A minibinder against a bifunctional NMN adenylyltransferase/Nudix hydrolase

A glutamate on an exposed helix, beside a leucine and near a loop with accessible backbone groups, marked the site on the bifunctional NMN adenylyltransferase/Nudix hydrolase from Hyphomicrobiales. All structures and binding effects described here were computed rather than measured.

Target sequence: MSRFYPDAPRVGVSVLCLKDNKALMIKRGKEPYLGHWSLPGGLVELGETLKQAAARELLEETGVQAALGEPVETFDSIDRDEHGKVVTHFILTVFRGSYLSGSALAGDDAADVAWVHTDDLENRPTTPGTPERIRRLMLV

Starting sequence of the 74-residue minibinder: SMSEAELFKALRSLDNPEIQALAKKVQKRYRRAILRIGKEEAERQFEPLFNDLADAYERGDEAEIIRLLREALQ

The two are predicted to dock like this:
């Protein structure tokens, strides 16, 4: 469970795992954006590198292992309440990876998992900006 | 024999919230073991548990499923 109104930014990772023009996506099983689809990912644990955290979260949430490249994007994710107070603050690093092994099956806090064709990203509710990010980052 | 993916899909599909919750925890432990000791060794270590779970699942023995999952988490 993530904590709202944190005392510091939280460091996280996500993975754009690609297989034949499909991106691996998970359906979020907890707030924020419960029930929305996003890239697999999560918080870095103490003592992990960013790449180690990315591989771990991918495996834990989806059962998939991938050949991870170098980070392709780092961005801020900041949500504020109606009073302007920071509710969540993540610094997120995205890795791109090529599928290696594993049959995708939701695990950990993920409610579902799917290989989604990059032409069909809008066919389900996603976290804000996710289809655009996937399409942009698959080209880099 | 059932793969890890087939087994945990089956367990998570049972209409039993306790089994669903325990299965998620055991699956996470297995997946973390893959990272720590590699897939081949993790499969070897977990194979007896997965075989027993598959057998209990095929019999519909949810009490035995719960017992096996709890024991694995101790």
């Amino acid at each position: 469970m993530s904590r709202f109104y944190p005392d510091a930014p939280r460091v996280g990772v996500s993975v754009l795992c690609l297989k034949d023009n499909k991106a691996l996506m998970i359906k979020r099983g907890k707030e924020p954006y419960l029930g929305h689809w996003s890239l697999p990912g999560g918080l870095v644990e103490l003592g992990e590198t960013l790449k180690q955290a990315a591989a771990r979260e991918l495996l834990e949430e989806t059962g998939v292992q991938a050949a991870l490249g170098e980070p392709v994007e780092t961005f801020d994710s900041i949500d504020r309440d109606e009073h302007g107070k920071v509710v969540t603050h993540f610094i997120l690093t995205v890795f791109r990876g090529s599928y290696l092994s594993g049959s995708a099956l939701a695990g950990d806090d993920a409610a579902d998992v799917a290989w989604v064709h990059t032409d069909d990203l809008e066919n389900r509710p996603t976290t804000p900006g996710t289809p655009e990010r996937i399409r942009r980052l698959m080209l880099v | 024999s059932m793969s890890e993916a087939e087994l945990f899909k089956a367990l998570r599909s049972l209409d039993n919230p306790e089994i669903q919750a325990l299965a998620k925890k055991v699956q996470k432990r297995y997946r973390r073991a893959i990272l720590r000791i590699g897939k081949e060794e993790a499969e070897r270590q977990f194979e007896p548990l997965f075989n027993d779970l598959a057998d209990a699942y095929e019999r519909g023995d949810e009490a035995e499923i719960i017992r096996l999952l709890r024991e694995a988490l101790q």

That glutamate, Glu60, met Lys28, Arg31 and Arg32 from the binder's second helix. Further along, the binder's Ile34 and Leu35 rested against target Leu59, while Lys9 and Arg12 on its first helix reached the target loop around Leu105.

The first round tested p.Arg31Asn. The arginine had lain against target Leu59, Glu60 and Gly63 and hydrogen-bonded to the backbone of Glu60 and Leu105. The predicted verdict was reduced binding, and the starting design stayed. The variant could not be placed reliably on the target, but asparagine was probably too short to bridge helix and loop.

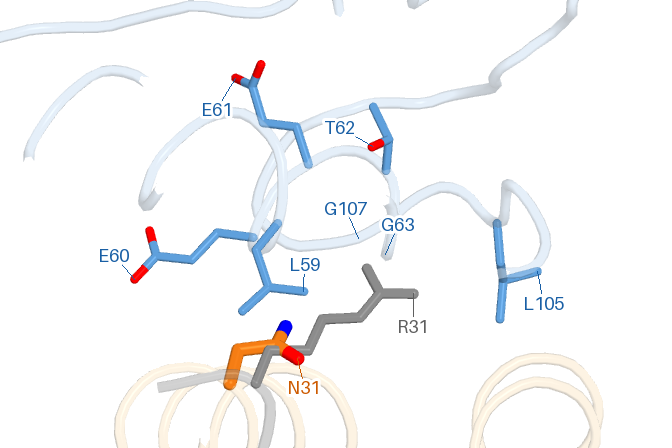
The p.Arg31Asn substitution, with the old side chain gray, the new one orange, and target residues including Leu59, Glu60 and Leu105 blue. Each close-up shows one of several predicted models, with close polar atoms joined by dashes; some don't hold up in repeat predictions, and the text doesn't count them.

In round two, p.Gln27Glu changed a second-helix glutamine that grazed target Leu105, Ala106 and Gly107. When evaluated, it hurt predicted binding and was dropped. No dependable complex emerged, though a negative charge may have been unwelcome beside these uncharged residues.

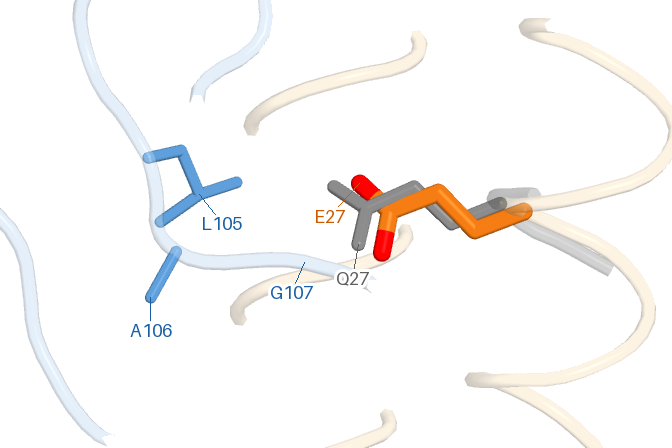
The p.Gln27Glu substitution beside target Leu105, Ala106 and Gly107.

Round three paired p.Lys28Arg with p.Arg32Ser. Both original residues touched target Glu60, and Arg32 formed salt bridges with it and Glu45, despite lying near target Arg56. Affinity was estimated to be far lower than that of the starting design, and neither was kept. The binding geometry was uncertain. Lost salt bridges were a plausible cause, but the two effects could not be separated.

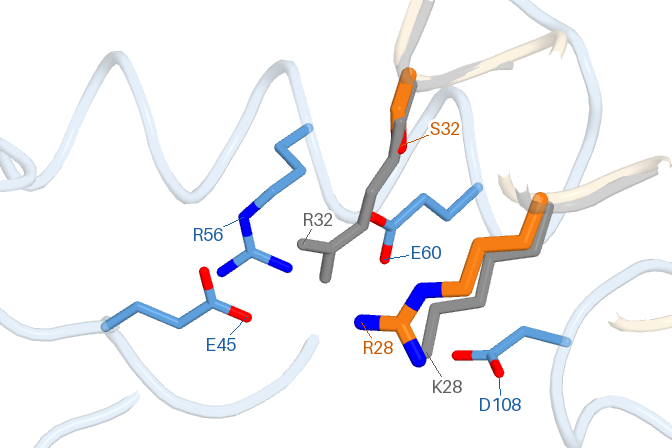
The p.Lys28Arg and p.Arg32Ser substitutions with target Glu45, Arg56, Glu60 and Asp108.

Round four, p.Lys28Glu, reversed the charge of the lysine lying against target Glu60. Modelled binding was far worse than that of the starting design, which stood. Although no trustworthy arrangement was found, repulsion from target Glu60 and nearby Asp108 seemed likely.

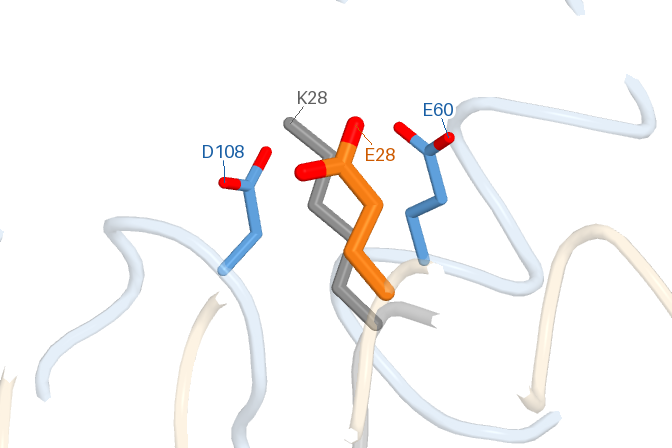
The p.Lys28Glu substitution near target Glu60 and Asp108.

Round five combined p.Lys9Met, at a contact with target Leu105, and p.Arg31Leu, at the arginine bridging the target's helix and loop. This pair ended up binding worse in the prediction and was discarded. Its placement was unresolved. Leucine cannot make arginine's side-chain hydrogen bonds, though the methionine may also have contributed.

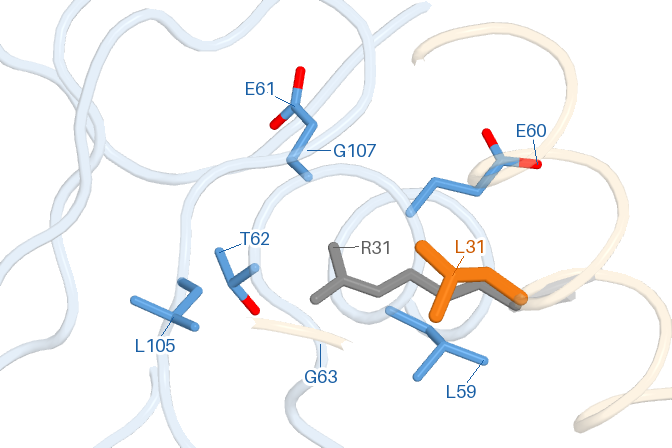
The p.Arg31Leu substitution with target Leu59, Glu60, Gly63 and Leu105.

Round six introduced p.Gln27Leu where the glutamine skimmed target Leu105, Ala106 and Gly107. Once it was in place, the computed interaction strengthened greatly, and this became the best design so far. The leucine touched the same residues just as lightly. Elsewhere, binder Arg12 gained contact with target Leu105 and binder Lys24 with target Asp108, while Lys28 left Glu60. A nonpolar side chain may have helped the helices settle against the loop, as its own contacts did not explain the gain.

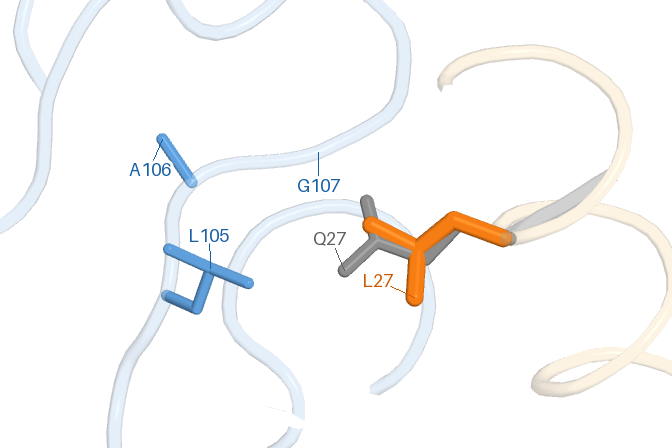
The p.Gln27Leu substitution beside target Leu105, Ala106 and Gly107.

Round seven brought p.Phe8Val and p.Leu35Met. The first-helix phenylalanine had brushed target Leu105, and the leucine had rested on target Arg56 and Leu59. The modelled verdict was reduced binding, so both were set aside. Val8 now pressed on Leu105, and Met35 added target Ala55 to the leucine's partners. These added contacts left the decline unexplained.

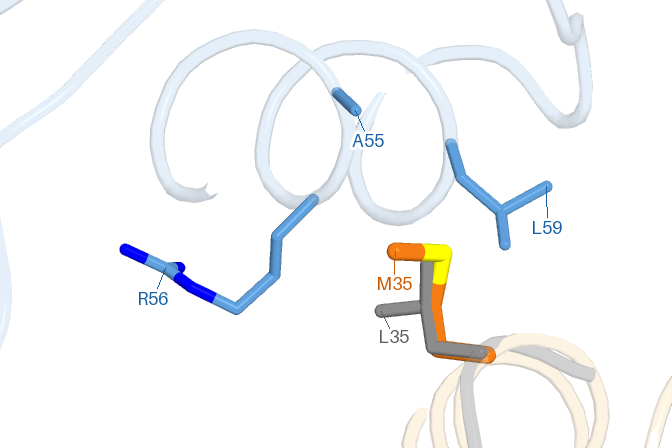
The p.Leu35Met substitution with target Ala55, Arg56 and Leu59.

In round eight, p.Ser3Thr altered a loop residue near the binder's amino terminus with no lasting target contact. It neither helped nor hurt predicted binding appreciably and was not retained. Threonine also stayed clear of the target, which presumably explained the indifference.

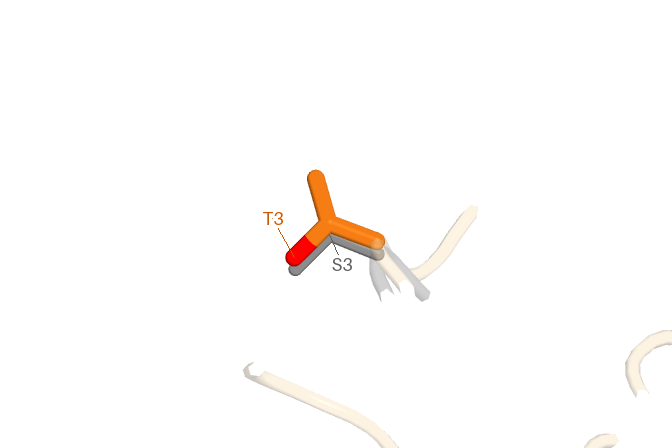
The p.Ser3Thr substitution, with no target residue close enough to be drawn.

Round nine tested p.Leu35Gln at the leucine covering target Arg56 and Leu59. Affinity was estimated to be lower than that of the best design so far, and leucine remained. Glutamine kept only the Arg56 contact, and its polar amide probably suited the hydrocarbon parts of this patch poorly.

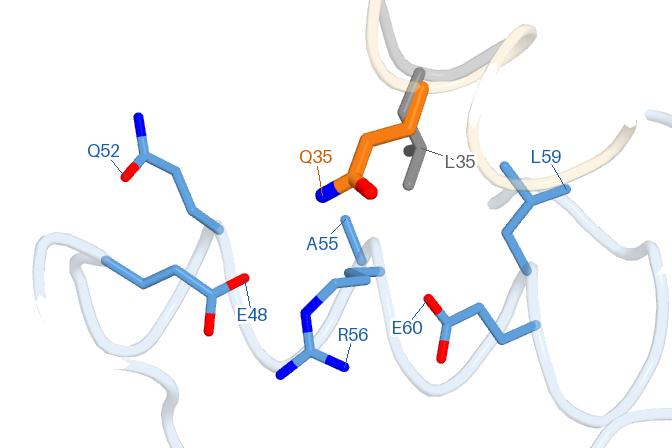
The p.Leu35Gln substitution among target residues including Ala55, Arg56 and Leu59.

Round ten shortened the same leucine over Arg56 and Leu59 with p.Leu35Val. Predicted binding was on par with that of the best design so far, which was left unchanged. Valine likewise kept only Arg56, and binder Lys24 slipped off target Asp108. Set beside glutamine, this suggested that nonpolar character mattered more than reaching Leu59.

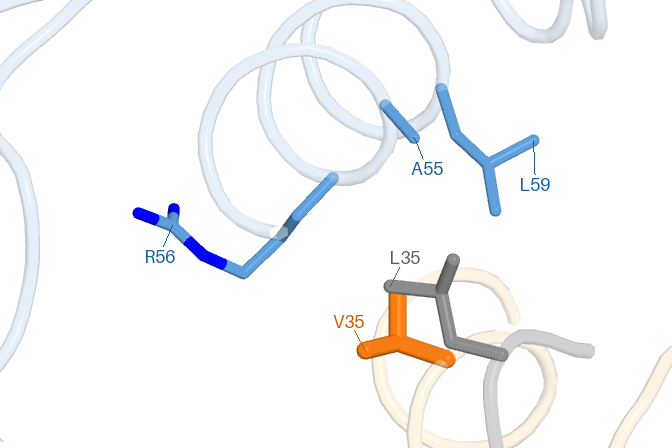
The p.Leu35Val substitution with target Ala55, Arg56 and Leu59.

Round eleven moved to the third helix with p.Lys39Arg, where the lysine had only glanced off target Gln65, Ser101 and Gly102. The binder ended up binding better in the model, and the substitution was carried forward. Arginine hydrogen-bonded to target Gln65 and the backbone of Gly63. Its longer reach and broad guanidinium group probably engaged acceptors that lysine could not span.

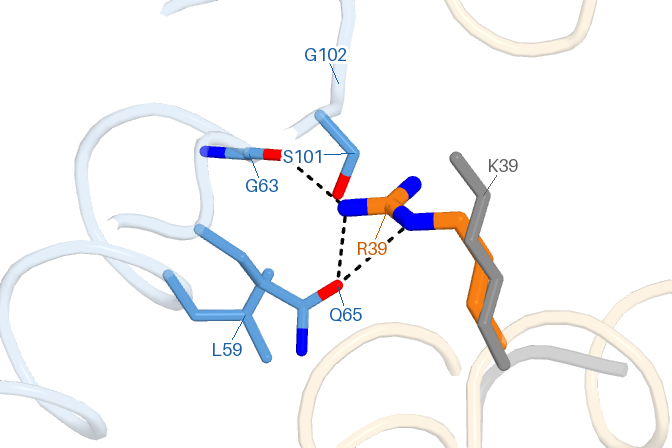
The p.Lys39Arg substitution near target Gly63, Gln65 and Ser101.

Round twelve joined p.Ser13Glu, at a first-helix position without persistent target contact, to p.Lys28Leu, whose lysine by then only brushed target Asp108. Once both were introduced, the predicted interaction strengthened, and both entered the best design so far. Glu13 remained unengaged, whereas Leu28 lay against target Glu60 and Asp108. Packing along the carbon portions of those acids was the likelier cause, although neither substitution was tested alone.

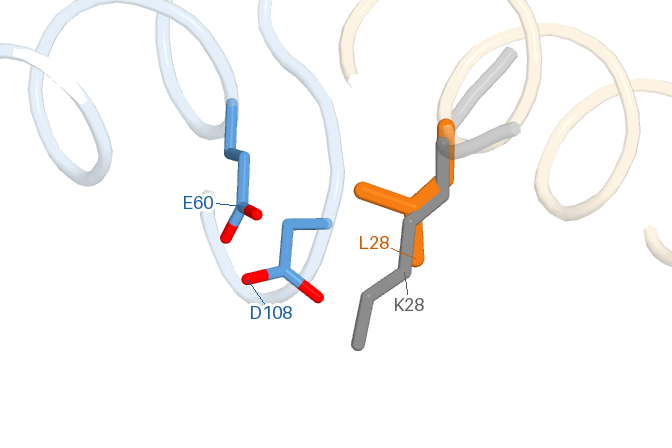
The p.Lys28Leu substitution near target Glu60 and Asp108.

In round thirteen, p.Leu28Arg replaced that leucine against Glu60 and Asp108. The computed verdict was reduced binding, and leucine stayed. Arginine formed a salt bridge with Asp108 but gave up the packing on both acids. Close fit apparently counted for more here than complementary charge.

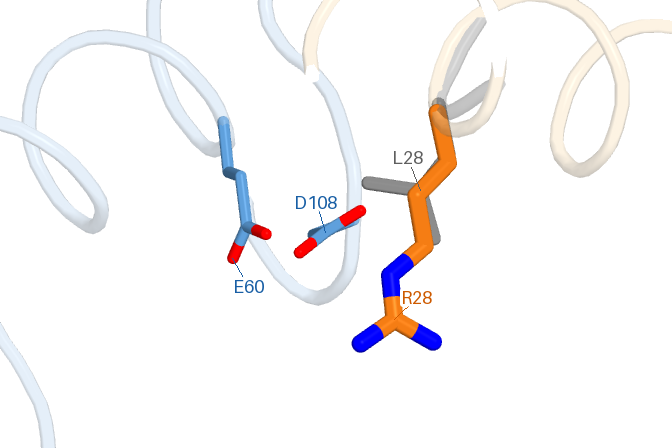
The p.Leu28Arg substitution near target Glu60 and Asp108.

Round fourteen tested p.Arg39Met. The arginine hydrogen-bonded to target Gln65 and the Gly63 backbone, and by now also bonded to and leaned on Ser101. On evaluation, the substitution hurt predicted binding and was dropped. Methionine scarcely reached Gln65 and Ser101, and its inability to donate side-chain hydrogen bonds probably explained the loss.

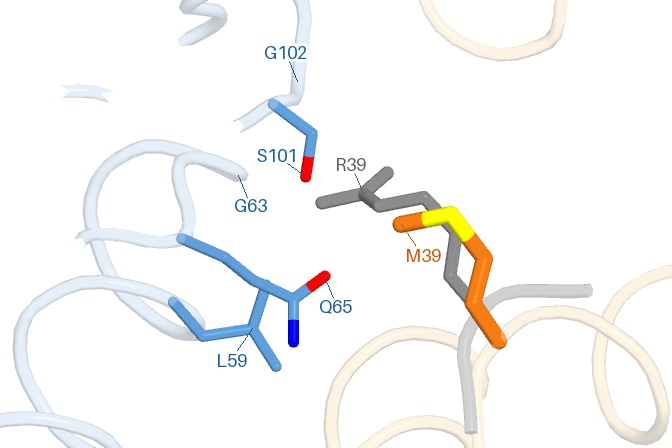
The p.Arg39Met substitution near target Gly63, Gln65 and Ser101.

Round fifteen paired p.Arg12Lys with p.Leu27Tyr. The arginine had rested on target Leu105 and hydrogen-bonded to the Ala106 backbone, while the leucine skimmed the same loop. Estimated affinity was far lower than that of the best design so far, and the pair was rejected. Lys12 only grazed target Ala106 and Ala111, and Tyr27 pressed on Leu105. Binder Arg39 lost its hold on target Ser101, although Lys24 gained a salt bridge with target Asp109 and Arg32 settled against Glu60. The lost backbone bond, displacement by the bulky ring, or both could have been responsible.

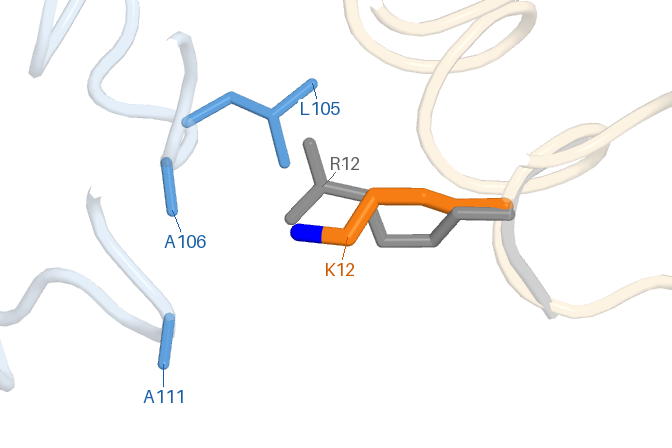
The p.Arg12Lys substitution with target Leu105, Ala106 and Ala111.

In round sixteen, p.Arg39Trp replaced the arginine bonded to target Gly63, Gln65 and Ser101. Modelled binding was worse than that of the best design so far, so arginine was retained. Tryptophan lay against target Leu59 and Gln65 and kept a hydrogen bond to the latter. Binder Arg32 also bridged to target Glu45 and leaned on Glu60, while approaching the like-charged Arg56. The ring's packing apparently could not replace the bonds to Gly63 and Ser101.

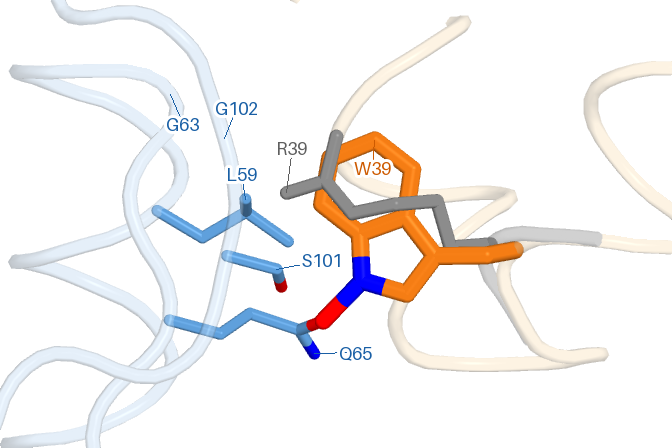
The p.Arg39Trp substitution near target Leu59, Gly63, Gln65 and Ser101.

Round seventeen combined p.Arg32Ala, at the salt bridge with target Glu60, and p.Arg39Met, at the hydrogen bonds around target Gln65. The binder ended up binding far worse in the prediction, and neither was kept. Ala32 had no stable partner, and Met39 only brushed Gln65 and Ser101. Because p.Arg39Met alone had cost less, the further decline pointed to Arg32 and probably its salt bridge.

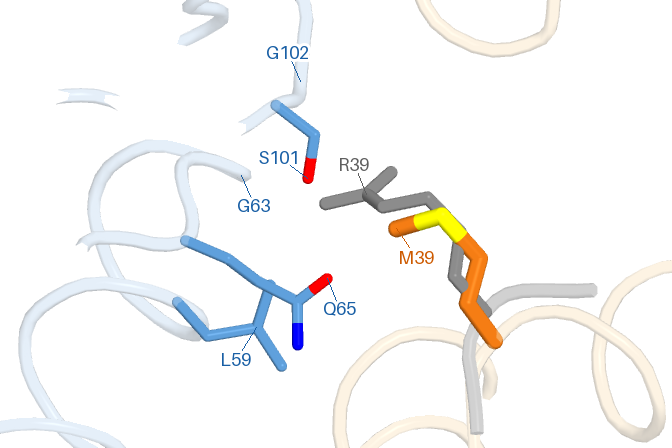
The p.Arg39Met substitution with target Leu59, Gly63, Gln65 and Ser101.

Round eighteen, p.Tyr30Phe, removed the hydroxyl from a second-helix residue with no sustained target contact. The computed interaction persisted essentially unaltered, and tyrosine stayed. Phenylalanine did not engage the target either, and although binder Arg39 no longer leaned on target Ser101, the hydroxyl seemed dispensable.

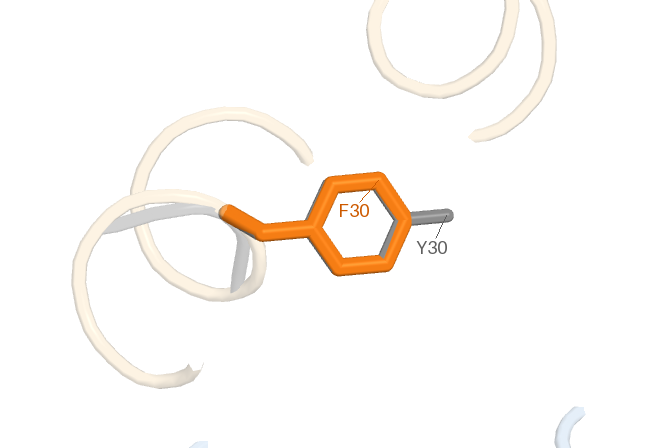
The p.Tyr30Phe substitution, with no target residue close enough to be drawn.

The best design overall came from round twelve and carried p.Ser13Glu, p.Gln27Leu, p.Lys28Leu and p.Lys39Arg. It was predicted to bind far better than the starting design, with a confidently modelled interface.

Final sequence: SMSEAELFKALRELDNPEIQALAKKVLLRYRRAILRIGREEAERQFEPLFNDLADAYERGDEAEIIRLLREALQ

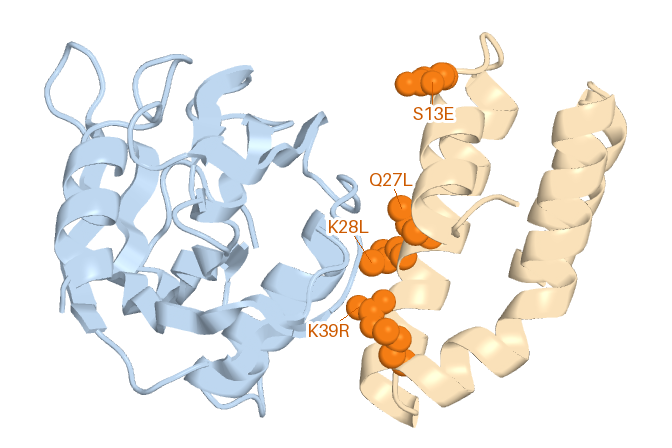
The whole final complex, with the target pale blue, the binder pale orange, and the side chains that differ from the start as orange spheres.

Against this target, the predictions favored a binder with long hydrogen-bond donors: Arg31 for the backbone of target Glu60 and Leu105, Arg32 for the charge of Glu60, and Arg39 for Gly63, Gln65 and Ser101. Binder Arg12, at the backbone of target Ala106, probably belonged with them, though it was never changed alone. Binder Lys9 and Lys24 added contacts with target Leu105 and Asp108, respectively.

Between these, the predictions favored modest nonpolar side chains on the binder: leucine at 27 beside the target loop, leucine at 28 against Glu60 and Asp108, and leucine or valine at 35 over Arg56. They disfavored glutamate at 27 or 28, glutamine at 35, and the tested replacements of the interface arginines. They also weighed against trading a good fit for an attractive new contact, whether an arginine salt bridge at 28 or tryptophan packing at 39.